# Mutating a nanobody against an IPExxxVDY family protein

Target, an IPExxxVDY family protein from Pasteurellaceae (possibly one domain of it): MKKFVGDINIFLNALGEKQGSNLILKAISIVATDFEVEYFECDNIQHTYFHFFKRGVDFVFSKNNDSEFLESIFFYVNKYNNEYYEYPFLEQLFLELDNKFTQNDLIVKFGKPEAYSDNWIRYSINNKYVHFEFNELKELSQITLFIK

Starting nanobody, numbered sequentially along the chain: QVQLVESGGGPVEAGGSLRLSCAASGRVPSTAIMAWFRQAPGKEREFLSVLKWRTGETSIADSVKGRFTMSRDPAKITVYLQMNGLKPEDTAVYYCAARWTYPPGPYSDESIYKDWGQGTQVTVSS

Predicted structure:
Amino acid sequence: MKKFVGDINIFLNALGEKQGSNLILKAISIVATDFEVEYFECDNIQHTYFHFFKRGVDFVFSKNNDSEFLESIFFYVNKYNNEYYEYPFLEQLFLELDNKFTQNDLIVKFGKPEAYSDNWIRYSINNKYVHFEFNELKELSQITLFIK
Amino acid sequence: QVQLVESGGGPVEAGGSLRLSCAASGRVPSTAIMAWFRQAPGKEREFLSVLKWRTGETSIADSVKGRFTMSRDPAKITVYLQMNGLKPEDTAVYYCAARWTYPPGPYSDESIYKDWGQGTQVTVSS
């Protein structure tokens, strides 16, 4: 698998970091200067969402004891008219793709994915994952970064 | 903890229609996906459809495409399965399932769903 180039590396570096860290603040500054906060509890784990509705981004933190760690970042790239706009900086996120985001484009640029299906492909870097999802028309609809 | 409760099952004649409901007992996060599965007697559980909570986007299994549709009502925190043109082969227990944290994949894999409803019986007579 070839190395990613672009803003993607700033977001990948923020994964697993504690809320308020310089690495997370750097990632937030790329997206927007403000966001809305929501709390959600599932399976006795508390989660904190930073919603960047006008930028098509969610940051999701998981609380472990007294600390919250950035678990995942969602980039919405479909045309949604509910609450979220599309992420506007997709070209800067992956510089070497030159706005070509088909499954074949990704495989040509980055090589064999760690896992795939008919409508998604996923890459792994040091226990961090980059997951690309496609809609029924085979258009990129979402990118998800997560740690695990 | 969010609980899922299915309703709307029951007997129906072949060619008829039913609308199943699955209500969530609490808030559903933006990153959730919700799905319908079914299990006929003596068969493995079968994926039918999935809905992304934030957008309302759905995907329907080929076996029921054109007859079944999935939808949601965010105000009632409920997803629906509209079933038309029902056949005796559709007789099964129908289950609602949810995955709250991302990422799942593939969506048809029942093992990715964390919470399941109790199921509702649909019986289609000839």

Every structure and every effect on binding described here is a computed prediction, not a measurement.

## Trial 1

What do R54K in CDR2 and T101N and Y107W in CDR3 do to the starting design, our first parent?

Prediction: Affinity falls sharply. In the parent, Arg54 rests against target Tyr84, Thr101 meets target His47, and Tyr107 hydrogen-bonds to target Glu133. The variant cannot be placed reliably, so the responsible loss is unknown.

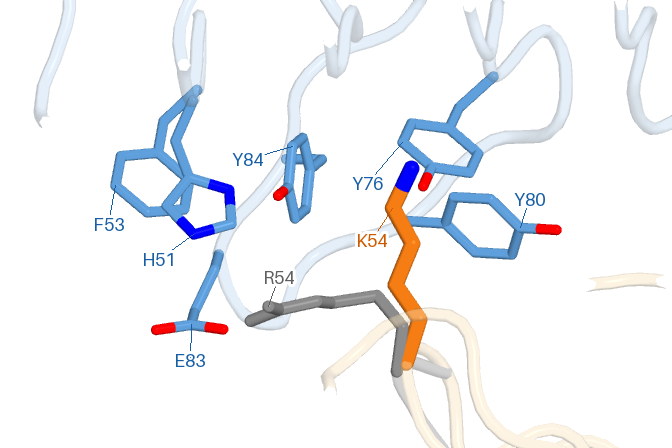
R54K overlaid on the parent's pose near target Tyr80 and Tyr84, with the old side chain gray, the new orange and the target blue. Throughout, dashed lines are the polar contacts of just the one model drawn; the text goes by what most predictions agree on, which may be fewer bonds.

## Trial 2

How does S30Y in CDR1 fare alongside R54H?

Prediction: The pair is expected to reduce affinity. Ser30 had hydrogen-bonded to target Asp58, and histidine lacks Arg54's reach, but an uncertain pose leaves the cause open.

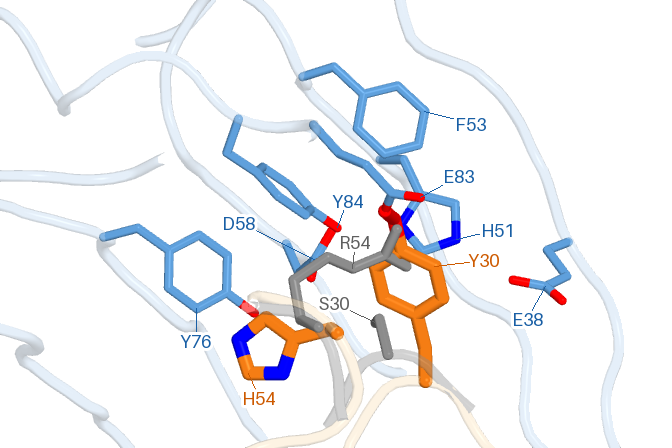
S30Y and R54H near target Asp58 and Tyr84.

## Trial 3

What about S59G in CDR2 with Y107W?

Prediction: Strongly deleterious, with no dependable pose. Ser59 has no lasting target contact, so suspicion falls on removing the Tyr107 hydroxyl, a natural partner for target Glu133. Glycine could also loosen CDR2.

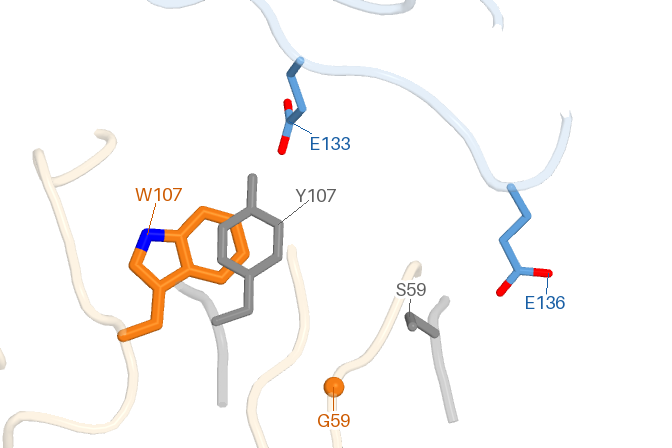
Y107W and S59G with target Glu133 and Glu136.

## Trial 4

How does CDR3 respond to Y102I and G105Y?

Prediction: Affinity drops steeply, and the pose is unresolved. Tyr102 lies against target Phe74 and Thr144 and hydrogen-bonds to Glu133; isoleucine offers neither ring nor hydroxyl. Added bulk at Gly105, previously without steady contact, may contribute.

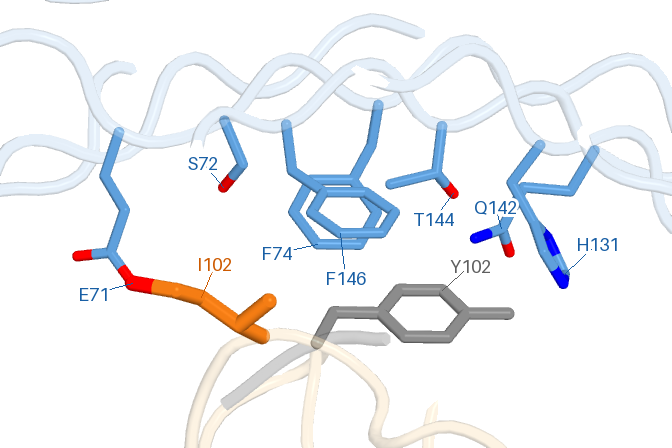
Y102I near target Phe74 and Thr144.

## Trial 5

What follows from T55L in CDR2 with P103M and Y107N?

Prediction: A large loss of affinity is expected. Thr55 had touched target Tyr80, while Pro103 had no stable partner. Asparagine may be too short to replace Tyr107 at target Glu133, though no trustworthy pose confirms this.

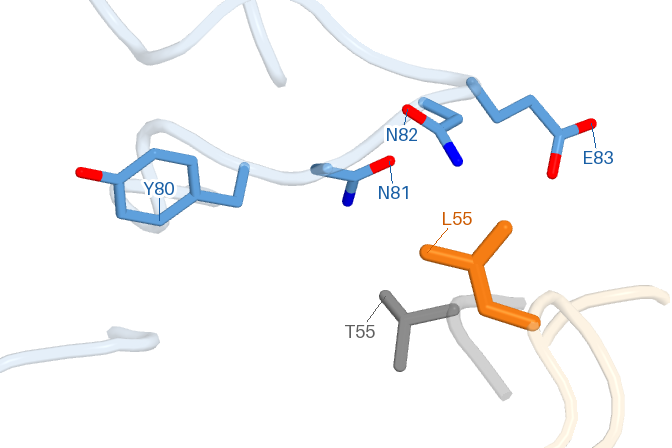
T55L beside target Tyr80 and Asn81.

## Trial 6

Suppose T55L is paired with Y102W instead?

Prediction: Affinity again falls far, without a credible pose. Tryptophan keeps position 102 aromatic but is larger and lacks the hydroxyl suited to target Glu133. Leu55 could equally be at fault.

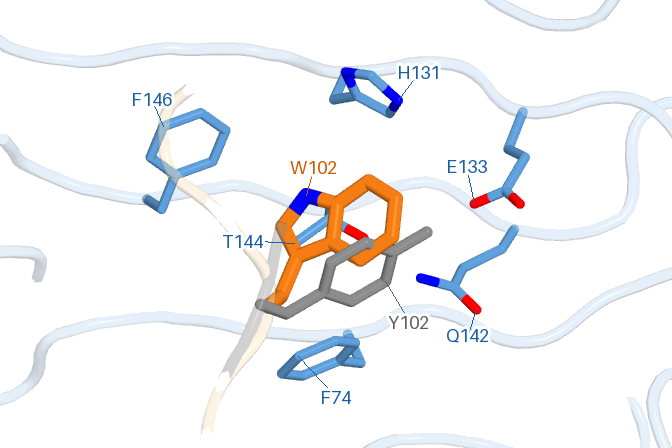
Y102W near target Phe74 and Glu133.

## Trial 7

And W100L in CDR3 with Y107N?

Prediction: The combination is expected to reduce affinity greatly. Trp100 covers target Phe40 and Cys42, and leucine offers less nonpolar surface. With Tyr107 also replaced and the placement uncertain, the effects cannot be separated.

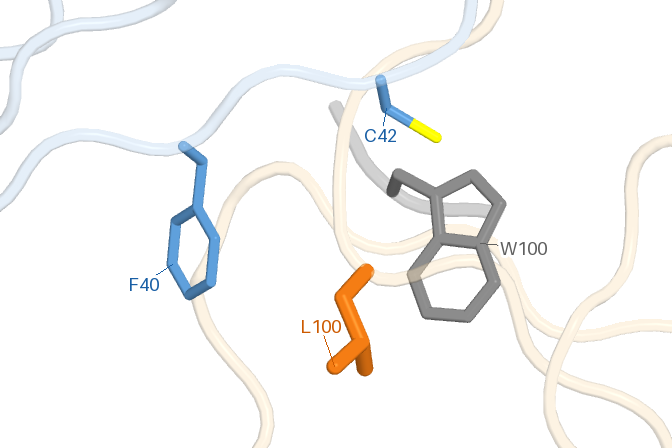
W100L with target Phe40 and Cys42.

## Trial 8

What happens with S30R and the CDR3 mutation P106D?

Prediction: Affinity rises, and this variant becomes the parent. In place of serine's hydrogen bond to target Asp58, Arg30 forms salt bridges with target Glu38 and Glu83 and lies along Phe53 and Tyr84. A long, positive side chain suits such acidic, aromatic surroundings. Asp106, like the proline, only grazes target Trp120, so Arg30 is the likelier contributor, although neither is tested alone.

CDR3 also shifts. Tyr102 trades target Phe74 and its bond to Glu133 for Glu71, Pro103 settles against target Thr144, and the Gly105 backbone hydrogen-bonds to target Trp120.

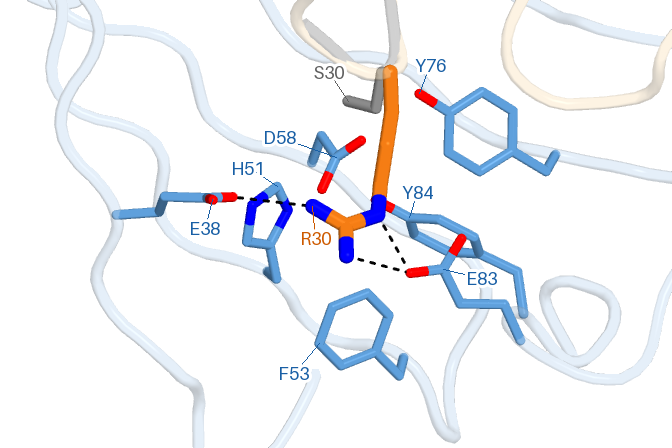
S30R among target Glu38, Phe53, Glu83 and Tyr84.

## Trial 9

What do P103R, P104G and G105D do to this parent?

Prediction: They are deleterious. Arg103 keeps proline's contacts with target Thr144 and Phe146 and adds a salt bridge to Glu71, while the Gly104 backbone bonds to target His131. However, Asp105 loses the bond to target Trp120, and Tyr107 releases target Glu133. Removing both prolines may also make the loop too flexible.

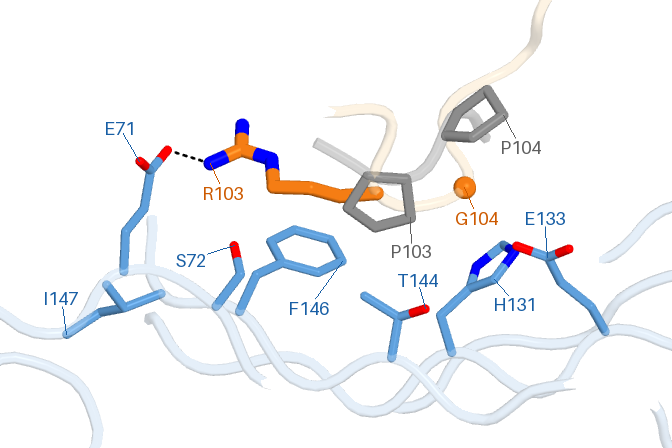
P103R and P104G near target Glu71, His131 and Phe146.

## Trial 10

How about E57P in CDR2 with P103F and G105D?

Prediction: Affinity falls heavily. Proline gives up Glu57's hydrogen bond to target Tyr80, and Thr55 leaves that ring too. Phe103 reaches target Phe146 and Lys148 but not Thr144, and Asp105 again forfeits the bond to target Trp120. These losses apparently outweigh Tyr102 regaining target Phe74 and Glu133.

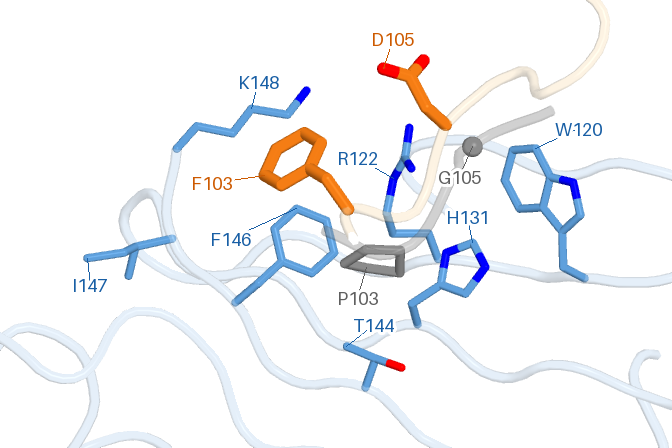
P103F and G105D near target Trp120, Phe146 and Lys148.

## Trial 11

Where do T55A and G105Y lead?

Prediction: Affinity is expected to be much lower. Ala55 still meets target Tyr80, and Tyr105 gains contact with target Arg122, Phe146 and Lys148. Yet hydrogen bonds vanish between position 105 and target Trp120, and between Glu57 and target Tyr80. Glycine may permit a backbone shape that other residues resist.

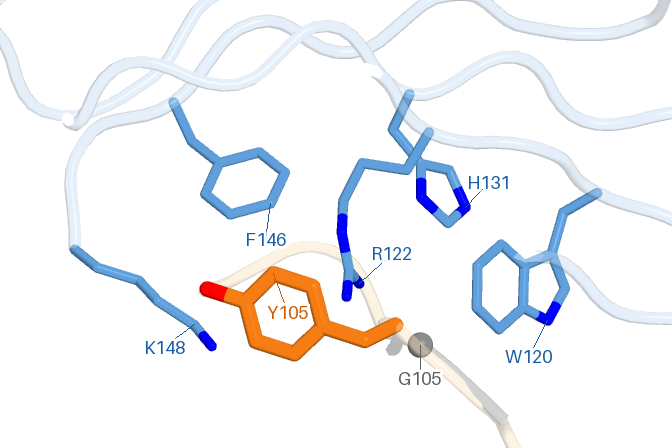
G105Y near target Trp120, Arg122 and Phe146.

## Trial 12

What if CDR1 takes R27E and R30Q?

Prediction: Highly deleterious, with no convincing pose. Both arginines had formed salt bridges with target Glu38. Glutamine is uncharged and glutamate negative, so attraction to this acidic patch plausibly becomes repulsion.

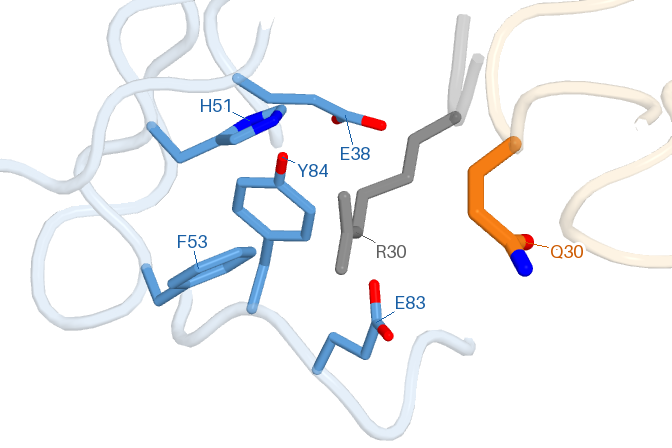
R30Q near target Glu38 and Glu83.

## Trial 13

What comes of Y102I with G105Q?

Prediction: Affinity declines sharply. Ile102 only skims target Glu71, where tyrosine sat snugly, and Gln105 brushes target Trp120 without glycine's backbone bond. CDR2 also loses hydrogen bonds to target Tyr80 and Asn81.

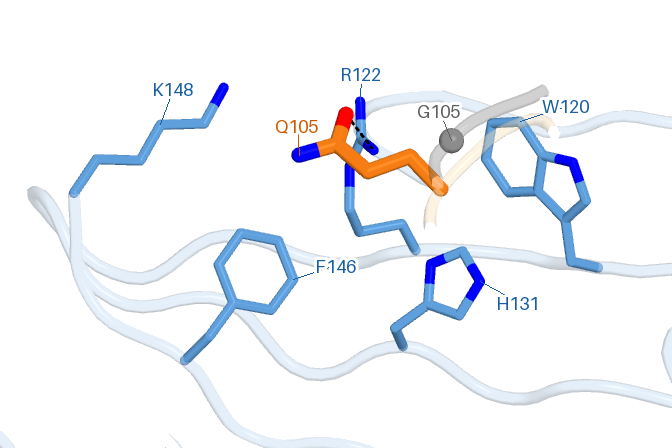
G105Q near target Trp120, Arg122 and Lys148.

## Trial 14

What is the effect of R27G, P104R and Y107F?

Prediction: Affinity falls steeply, and the nanobody binds in a different pose. Gly27 lacks the salt bridge to target Glu38, and Phe107 has no hydroxyl for target Glu133. Position 104, formerly near target His131, now pairs its arginine with target Glu83, part of Arg30's site in the parent. That acidic patch may be drawing CDR3 away.

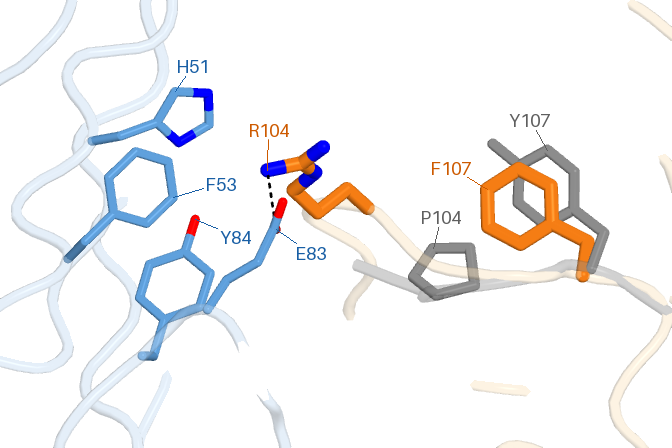
P104R and Y107F, with the parent overlaid on the new pose, and target His51 and Glu83.

## Trial 15

What about R27T, T55N and P104L?

Prediction: The combination is expected to enhance affinity greatly, and it is kept. Thr27 surrenders the salt bridge to target Glu38, which Arg30 still holds. Asn55 sits only loosely against target Tyr80, and Glu57 loses its bond there. Meanwhile, where Pro104 had grazed target His131, the Leu104 backbone hydrogen-bonds to target Arg122, plausibly because leucine has the amide hydrogen and flexibility proline lacks.

Lys52 and Ser59 gain hydrogen bonds to target Gln142 and Glu136, respectively, and Tyr102 adds contact with target Ser72. The gain may reflect a broad resettling; no single mutation can be credited.

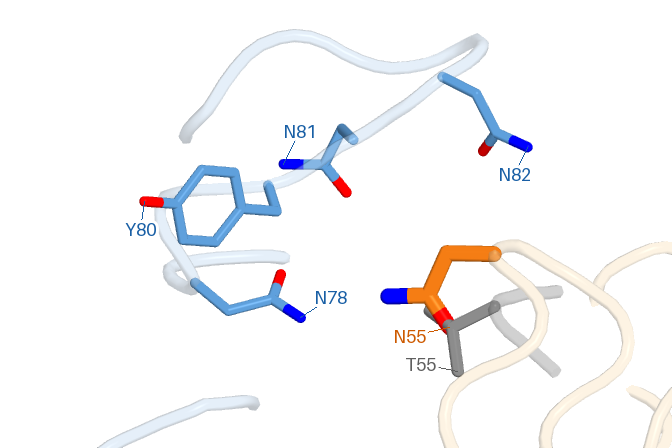
T55N beside target Asn78, Tyr80, Asn81 and Asn82.

## What this target wants

The best design by predicted affinity carries R27T, S30R, T55N, P104L and P106D: QVQLVESGGGPVEAGGSLRLSCAASGTVPRTAIMAWFRQAPGKEREFLSVLKWRNGETSIADSVKGRFTMSRDPAKITVYLQMNGLKPEDTAVYYCAARWTYPLGDYSDESIYKDWGQGTQVTVSS

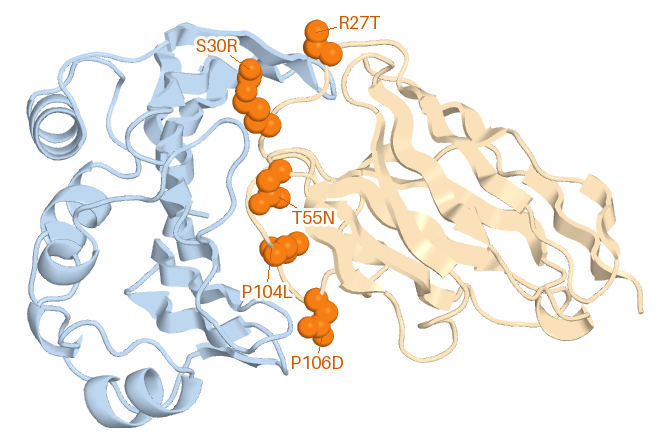
The final complex, target pale blue and nanobody pale orange, with mutated side chains as orange spheres.

The predictions favor a long, positive side chain at binder position 30 for target Glu38 and Glu83; with it present, Arg27 can be spared. They favor retaining aromatic residues in CDR3: Trp100 over target Phe40 and Cys42, Tyr102 against target Glu71, Ser72 and Phe146, and Tyr107, whose hydroxyl joins Lys52 at target Glu133.

Binder Pro29 and Thr31 cover target Tyr49, and Arg54 lies along target Tyr76 and Tyr84. At the CDR3 tip, the favored arrangement has Pro103 against target His131 and Thr144, the Leu104 backbone bonded to target Arg122, and Asp106 now hydrogen-bonded to target Ser117 and Trp120.

The predictions discourage stripping positive charge from both CDR1 sites and replacing Tyr102, Pro103, Gly105 or Tyr107. Every variant that does so scores below its parent, though always with accompanying mutations, so these cautions remain inferences.